Student: The target is a PDZ domain-containing protein from Pseudomonas, possibly just one domain of it: MKGRFRLGAFVRNLNDLERQLLQINQGVVVRTIVDDSPAHKADVLLGDMLVAIDGEKISNEEGFTKMIAARRGQAVRLALIRNGTPLSKIIQVGK

The starting design is an 83-residue minibinder: MRRRERRLRLLIIYHPDQLVNFANSLIWVRENLPRELQERAISFTFRQIRRTIRTLRELIRELEEEIRRRRRGGGGGDEEEED

Here is the predicted structure of the unmutated complex.
């Protein structure tokens, strides 16, 4: 089962306060990361707000899960916001 | 250094209490992940906590040095960047 978590990043939807403060209607927030996972290796952190994969908007947790599943075994460009700063990471999605 | 901007970024991303976010993550891990993944997630979380503490120590050191410079320099000798 552990090798089946394709990124090793587990997410949640934005809450109402986050949506209001950011004035945004997209993205998910990282709840936790599994050590030595693709997400860890790519320097994704707890609390990062993930906003797009390969330029495609991440709408919510379900959307994130589907988008990752569609990209199994591929490298993706993950757009995220950390401490208000936009960042981009290349992550190898697990099989 | 843009202290206000950095503080606003932290509030936007992590909610007002970053420690609560770490604690909620650890609780979620225990309730939601298979046992064999829990140790790896907890390990990551504490590594990130340590990284955060180190970053804050560096920031504190930089602010203390700036305060000392301003006390001695009386407004001379430091250059500020304006945009």
């Amino acid at each position: 089962m552990k090798g089946r978590f394709r990124l090793g990043a587990f997410v949640r939807n934005l809450n109402d306060l986050e949506r209001q403060l950011l004035q945004i209607n997209q993205g998910v927030v990282v709840r936790t990361i599994v050590d030595d996972s693709p997400a860890h290796k790519a320097d994704v952190l707890l609390g990062d707000m993930l906003v797009a994969i390969d330029g495609e908007k991440i709408s919510n947790e379900e959307g994130f899960t589907k988008m990752i599943a569609a990209r199994r075994g591929q490298a993706v460009r993950l757009a995220l916001i950390r401490n208000g700063t936009p960042l981009s990471k290349i992550i190898q999605v697990g099989k | 250094m843009r202290r206000r901007e950095r503080r606003l970024r932290l509030l936007i991303i992590y909610h007002p209490d970053q420690l609560v976010n770490f604690a909620n993550s650890l609780i979620w891990v225990r309730e939601n992940l298979p046992r064999e993944l829990q140790e790896r997630a907890i390990s990551f979380t504490f590594r990130q906590i340590r990284r955060t503490i180190r970053t804050l120590r560096e920031l504190i050191r930089e602010l203390e040095e700036e305060i000392r410079r301003r006390r001695r320099g009386g407004g001379g000798g430091d250059e500020e960047e304006e945009d």

Where do they meet?

Tutor: Two binder helices and their connecting loop lie across target F10, R31 to D35, H40, L45 and L46, reaching toward target E18, L22 and N83. The structures and binding effects, however plausible, are computed rather than measured. Substitutions always name binder residues, and the partners they touch belong to the target. Each candidate is built from the baseline, the best design so far.

Student: R9 touches G84 and hydrogen-bonds to T85, W28 rests on F10, R31 and T32, and F44 meets I33, D35, H40 and L45. Would R9T, W28Y and F44Y disrupt binding?

Tutor: Yes, predicted binding is badly disrupted. T9 loses its partners, while Y28 keeps the old ones. Y44 gives up L45 and hydrogen-bonds to the backbone of V44. Either loss could matter.

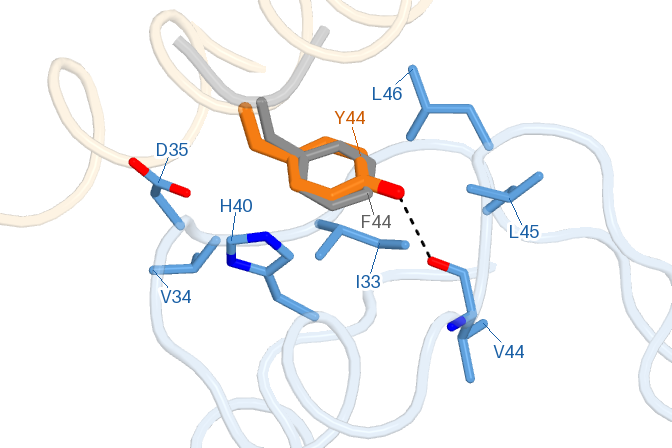
F44Y beside target I33, H40, V44 and L45, with the old side chain gray, the new one orange and target residues blue. In every panel, a dashed line is a polar contact in that particular model; the text counts only contacts that most of the models share.

Student: A41 grazes T32 to D35, while Q48 lies against L45 and L46 and bonds to the latter's backbone. Can A41R with Q48Y out-bind the baseline?

Tutor: No, it is predicted to fall far short, with no reliable bound structure. Two larger side chains may crowd the interface.

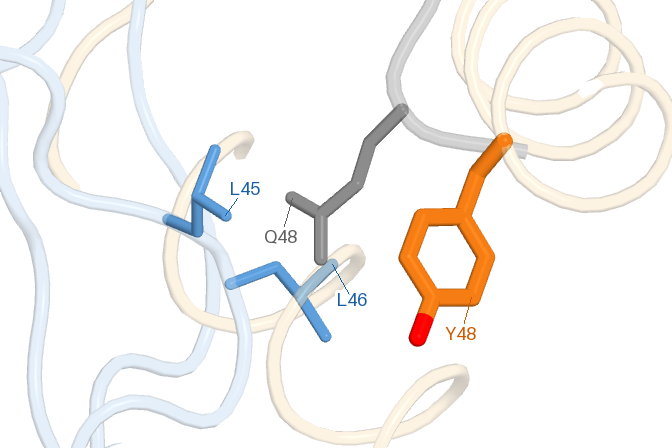
Q48Y near target L45 and L46, overlaid on the baseline pose.

Student: F22 touches L46, L37 touches F5, and E36 has no regular partner. Do F22L, E36L and L37I leave the target bound more firmly?

Tutor: No, far less firmly in the prediction. The binder's placement is uncertain, so contacts cannot explain why.

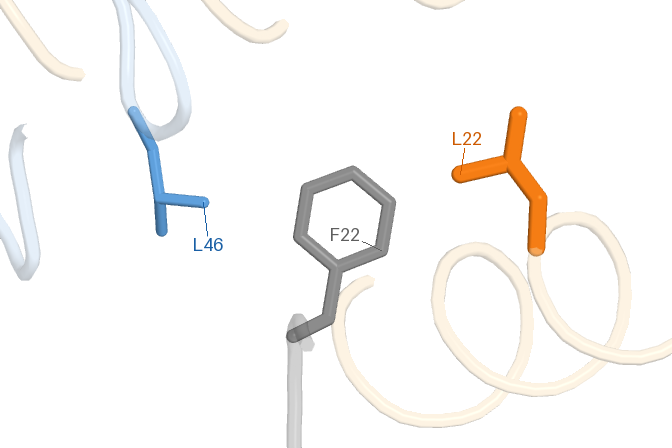
F22L near target L46, overlaid on the baseline pose.

Student: R40 lies along V34 and D35, bonding to the D35 backbone, and A41 brushes the same stretch. What is the expected effect of R40G with A41L?

Tutor: Binding is expected to diminish greatly, and no clear complex emerges. Glycine removes a contacting side chain and may loosen the helix, while leucine may not fit.

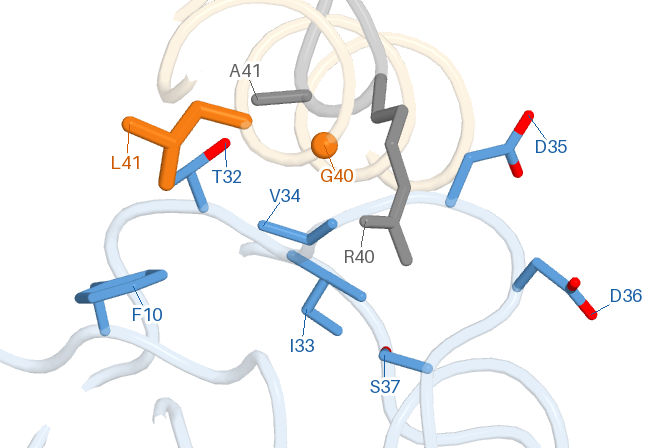
R40G and A41L near target T32 to D35, overlaid on the baseline pose.

Student: Describe the change in predicted affinity from A41K, F44N and Q48L, where the old residues face T32 to D35, H40, L45 and L46.

Tutor: It falls steeply, leaving no dependable pose. Losing the F44 ring is one plausible cause, and crowding at position 41 another.

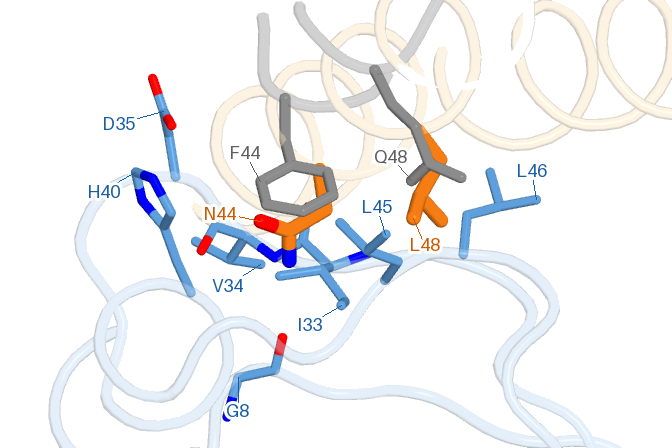
F44N and Q48L near target I33, H40, L45 and L46, overlaid on the baseline pose.

Student: L10 has no regular partner, F44 sits among I33, H40 and L45, and T45 grazes T32 and L46. Would L10D, F44I and T45I disrupt binding?

Tutor: Yes, severely, by prediction, and the pose is unresolved. Isoleucine may be a poor substitute for a flat ring, and aspartate may destabilize the first helix.

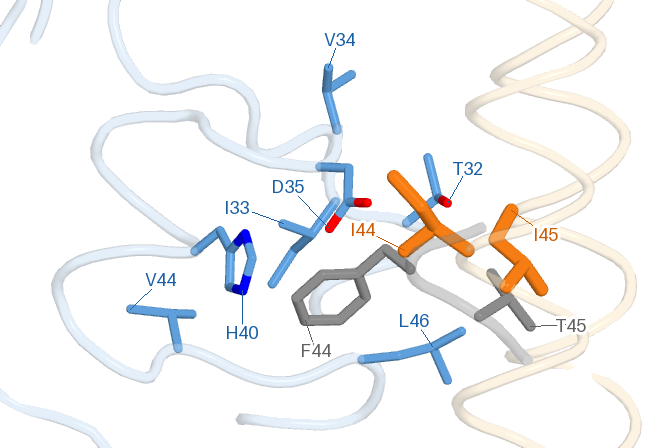
F44I and T45I near target T32, I33, H40 and L46, overlaid on the baseline pose.

Student: H15 touches E18, P34 skims M1 and K2, and S43 hydrogen-bonds to D35. Can a candidate with H15Y, P34Y and S43Y out-bind the baseline?

Tutor: No, its computed binding is far weaker, with no settled placement. Three bulky rings may be hard to accommodate, and losing proline could alter the loop.

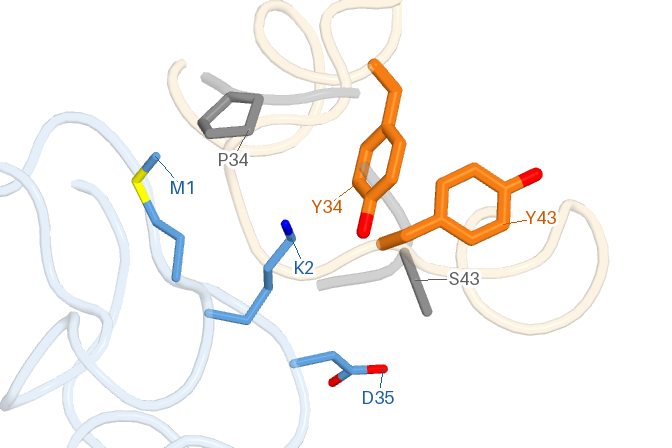
S43Y and P34Y near target D35, M1 and K2, overlaid on the baseline pose.

Student: Neither D17 nor N21, on the first helix, steadily touches the target. Do D17Q and N21E make it bind more firmly?

Tutor: Yes, more firmly, as modelled. Q17 remains free, but E21 forms a salt bridge with target R12. That charge pairing probably helps, though neither substitution is tested alone. Both enter the baseline.

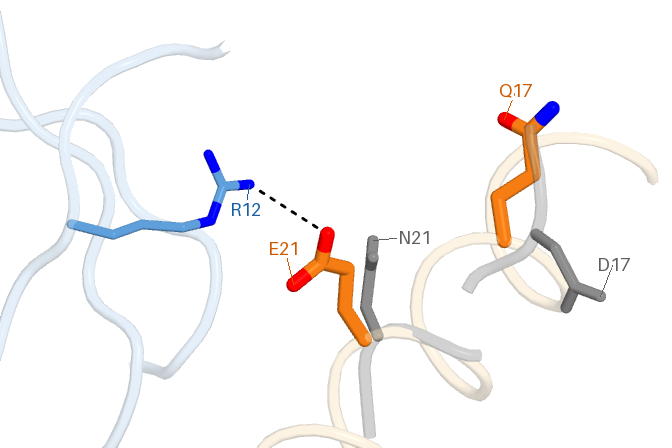
N21E and D17Q with target R12.

Student: Q18 grazes L46 and G47, L37 touches F5, and T45 now rests on L46. What should we expect from Q18N, L37E and T45V?

Tutor: Much weaker predicted binding. N18 and E37 hold no steady contacts, while V45 stays on L46. The lost contacts or the missing threonine hydroxyl could be responsible.

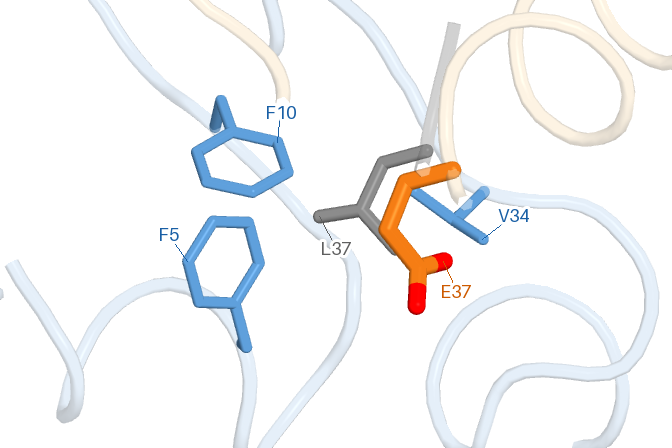
L37E with target F5, F10 and V34.

Student: Y14 now hydrogen-bonds to N83, S25 bonds to T32 and the R31 backbone, and T45 touches L46. How does predicted affinity change with Y14Q, S25L and T45I?

Tutor: It drops sharply, with no trustworthy complex. Leucine's side chain cannot make serine's hydrogen bonds, which may be part of the cost.

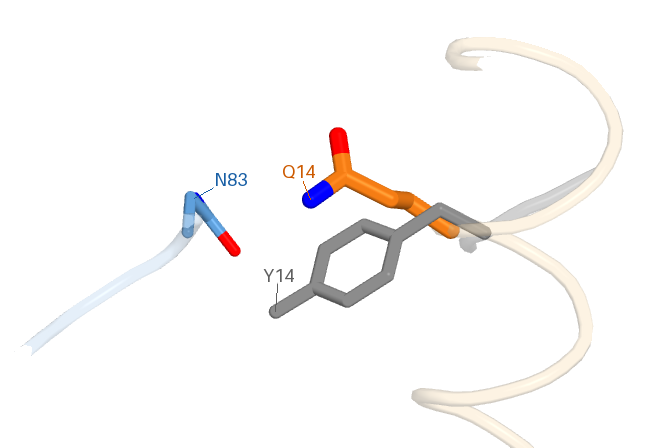
Y14Q near target N83, overlaid on the baseline pose.

Student: Q17 is free, F22 touches L46, and Q48 contacts L45 and L46, including the backbone bond. Would Q17E, F22Y and Q48S disrupt binding?

Tutor: Yes, predicted binding weakens. E17 reaches target L17 and Y22 bonds to the L46 backbone, but S48 keeps only its packing with L46, and Y14 loses packing against N83. These mixed changes single out no cause.

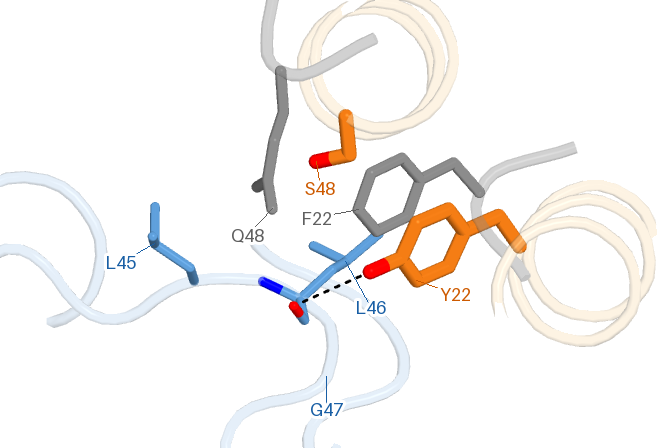
Q48S and F22Y with target L45, L46 and G47.

Student: P34 now touches M1 and F5, and R40 holds V34 and D35. Can P34M with R40W out-bind the baseline?

Tutor: No, it falls far short in the prediction, without a credible pose. The loop may need proline's stiffness, or tryptophan may fit poorly where arginine reaches the target backbone.

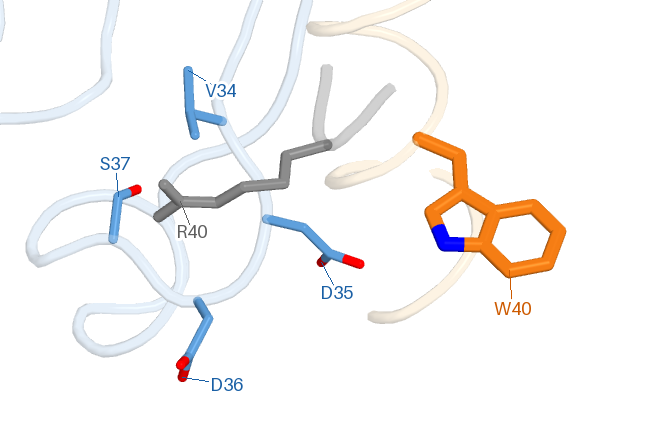
R40W near target V34 and D35, overlaid on the baseline pose.

Student: E36 has no steady partner, and R47 forms a salt bridge with D35. Is the target held more firmly with E36L and R47T?

Tutor: No, far less firmly, as computed, and the binding arrangement is unclear. Threonine cannot make that bridge, but E36L also appeared in an earlier weak candidate, so the blame is uncertain.

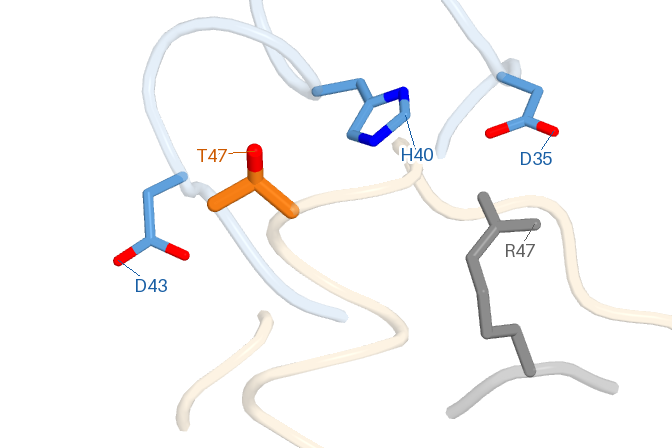
R47T near target D35, H40 and D43, overlaid on the baseline pose.

Student: Y14 bonds to N83, L37 touches F5, and Q48 meets L45 and L46. What is the expected effect of Y14W, L37E and Q48S?

Tutor: They are expected to enhance binding, and all three join the baseline. W14 settles against target E18, L21 and L22, E37 touches V34, and S48 touches L46. Binder L10 also gains L21, while R7 and L11 engage N83. Covering the target's leucines with a large ring is a likely benefit, especially as the other two substitutions appeared in weaker candidates, but it is not isolated.

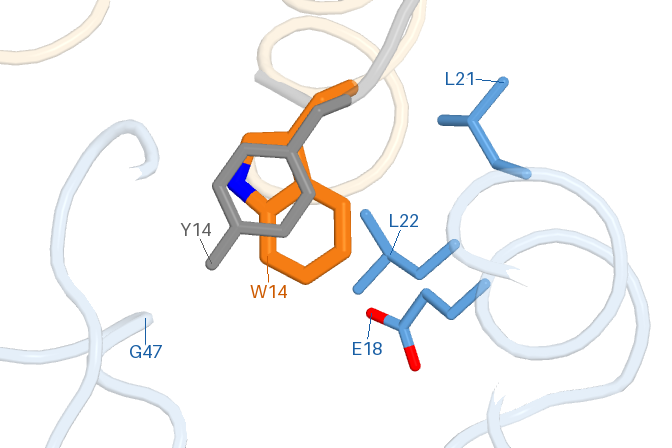
Y14W near target E18, L21 and L22, with the old binder overlaid on the new pose.

Student: T45 rests on L46, while L59 and E62 lack regular partners. Describe the predicted affinity after T45V, L59F and E62R.

Tutor: It falls a long way. V45 still touches L46, and F59 and R62 find no partners. Elsewhere, L11 loses N83 and F44 loses D35, though I13 gains L17. These small shifts hardly explain the drop, but both candidates containing T45V fare badly.

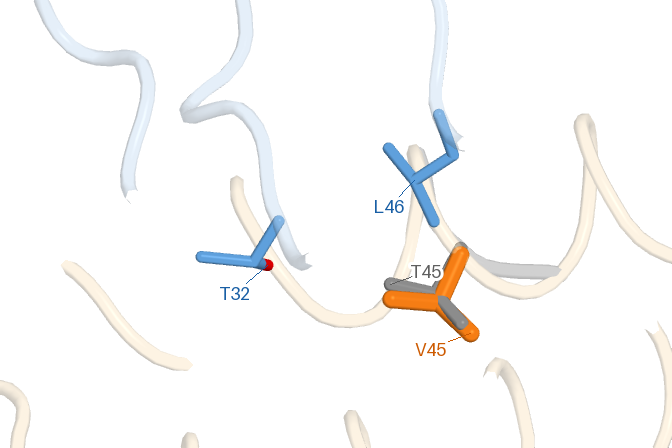
T45V with target T32 and L46.

Student: S43 now only brushes D35, and R47 retains its salt bridge there. Would S43I and R47H disrupt binding?

Tutor: No, predicted binding looks undisturbed, and the baseline stays. Neither new residue holds the target, but binder R40 takes up a salt bridge with D35, which may compensate.

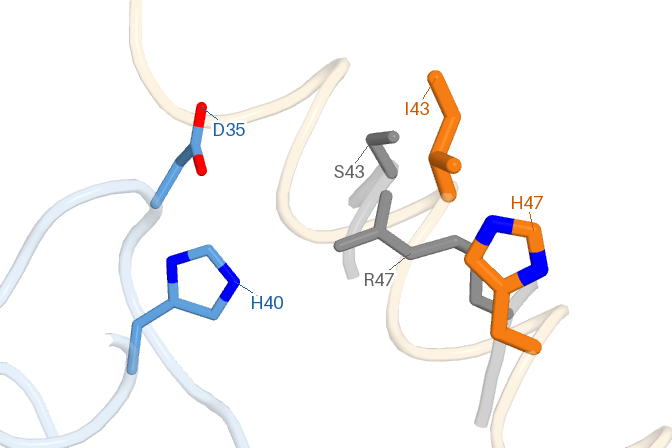
R47H and S43I with target D35 and H40.

Student: S25 bonds to the R31 backbone, and E37 touches V34. Can S25D with E37L out-bind the baseline?

Tutor: No, it roughly ties in the prediction, so neither is kept. D25 forms a salt bridge with R31 and L37 returns to F5, while W28 loses T32. The gains and losses may cancel.

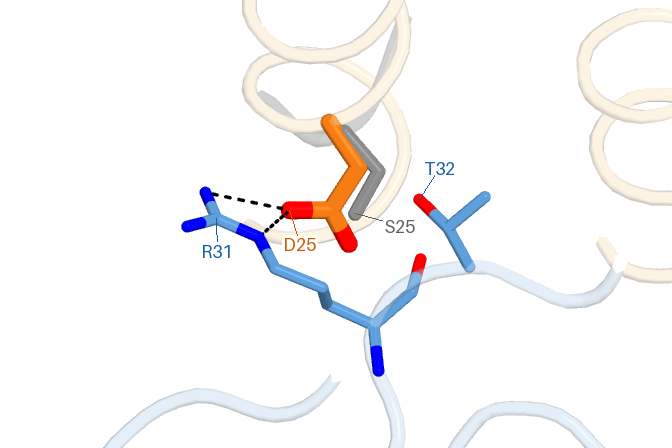
S25D with target R31 and T32.

Student: H15 now hydrogen-bonds to N83, F22 lies on L46 and G47, and L59 is free. Do H15N, F22Q and L59F leave the target bound more firmly?

Tutor: Yes, more firmly, by prediction, and all three are kept. N15 preserves the bond to N83, Q22 still touches L46, and F59 now rests against N83. That added packing may help, though L59F also appeared in a much weaker candidate, where it made no such contact.

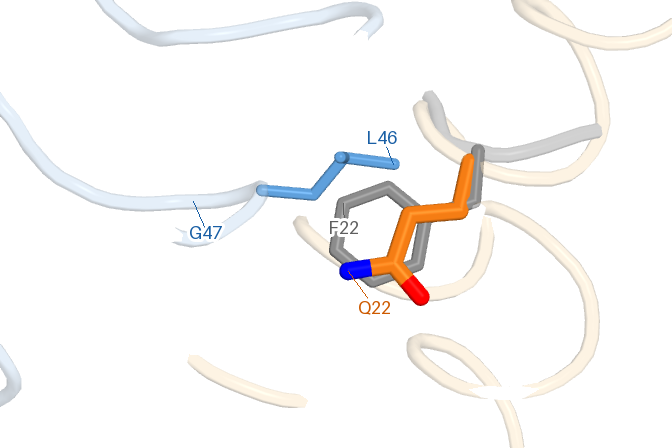
F22Q with target L46 and G47.

Student: Which design is best overall?

Tutor: That one, predicted to bind far better than the start. It carries Y14W, H15N, D17Q, N21E, F22Q, L37E, Q48S and L59F: MRRRERRLRLLIIWNPQQLVEQANSLIWVRENLPREEQERAISFTFRSIRRTIRTLREFIRELEEEIRRRRRGGGGGDEEEED

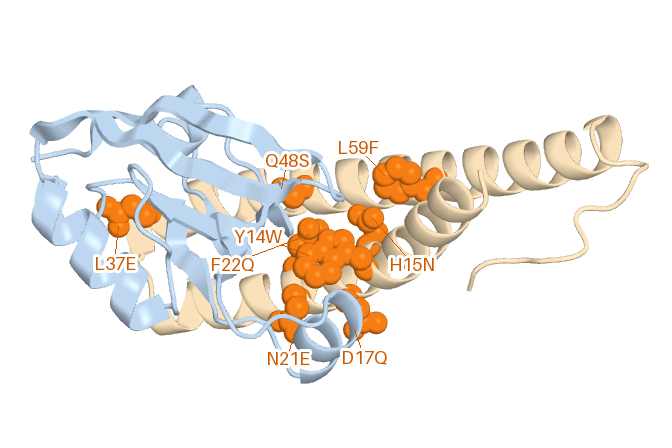
The final complex, with the target pale blue, the binder pale orange and side chains that differ from the start as orange spheres.

Student: What does this target want from a binder?

Tutor: On the first helix, the predictions favor tryptophan at 14 against target L21 and L22, an acid at 21 facing target R12, and a small polar residue at 25 beside target R31 and T32. Binder W28 covers F10, while R7, L11, N15 and F59 gather around N83.

On the second helix, they favor arginine at 40 along target V34 and D35, phenylalanine at 44 against target I33, H40, L45 and L46, and threonine at 45. A salt bridge to target D35 can apparently come from either 40 or 47. Position 37 accepts leucine or glutamate, and 22 and 48 can be glutamine and serine.

They disfavor enlarging binder A41, making position 45 purely hydrophobic, or replacing P34, E36, R40 or F44 with the residues tried. Every candidate combines substitutions, so each of these preferences remains an inference.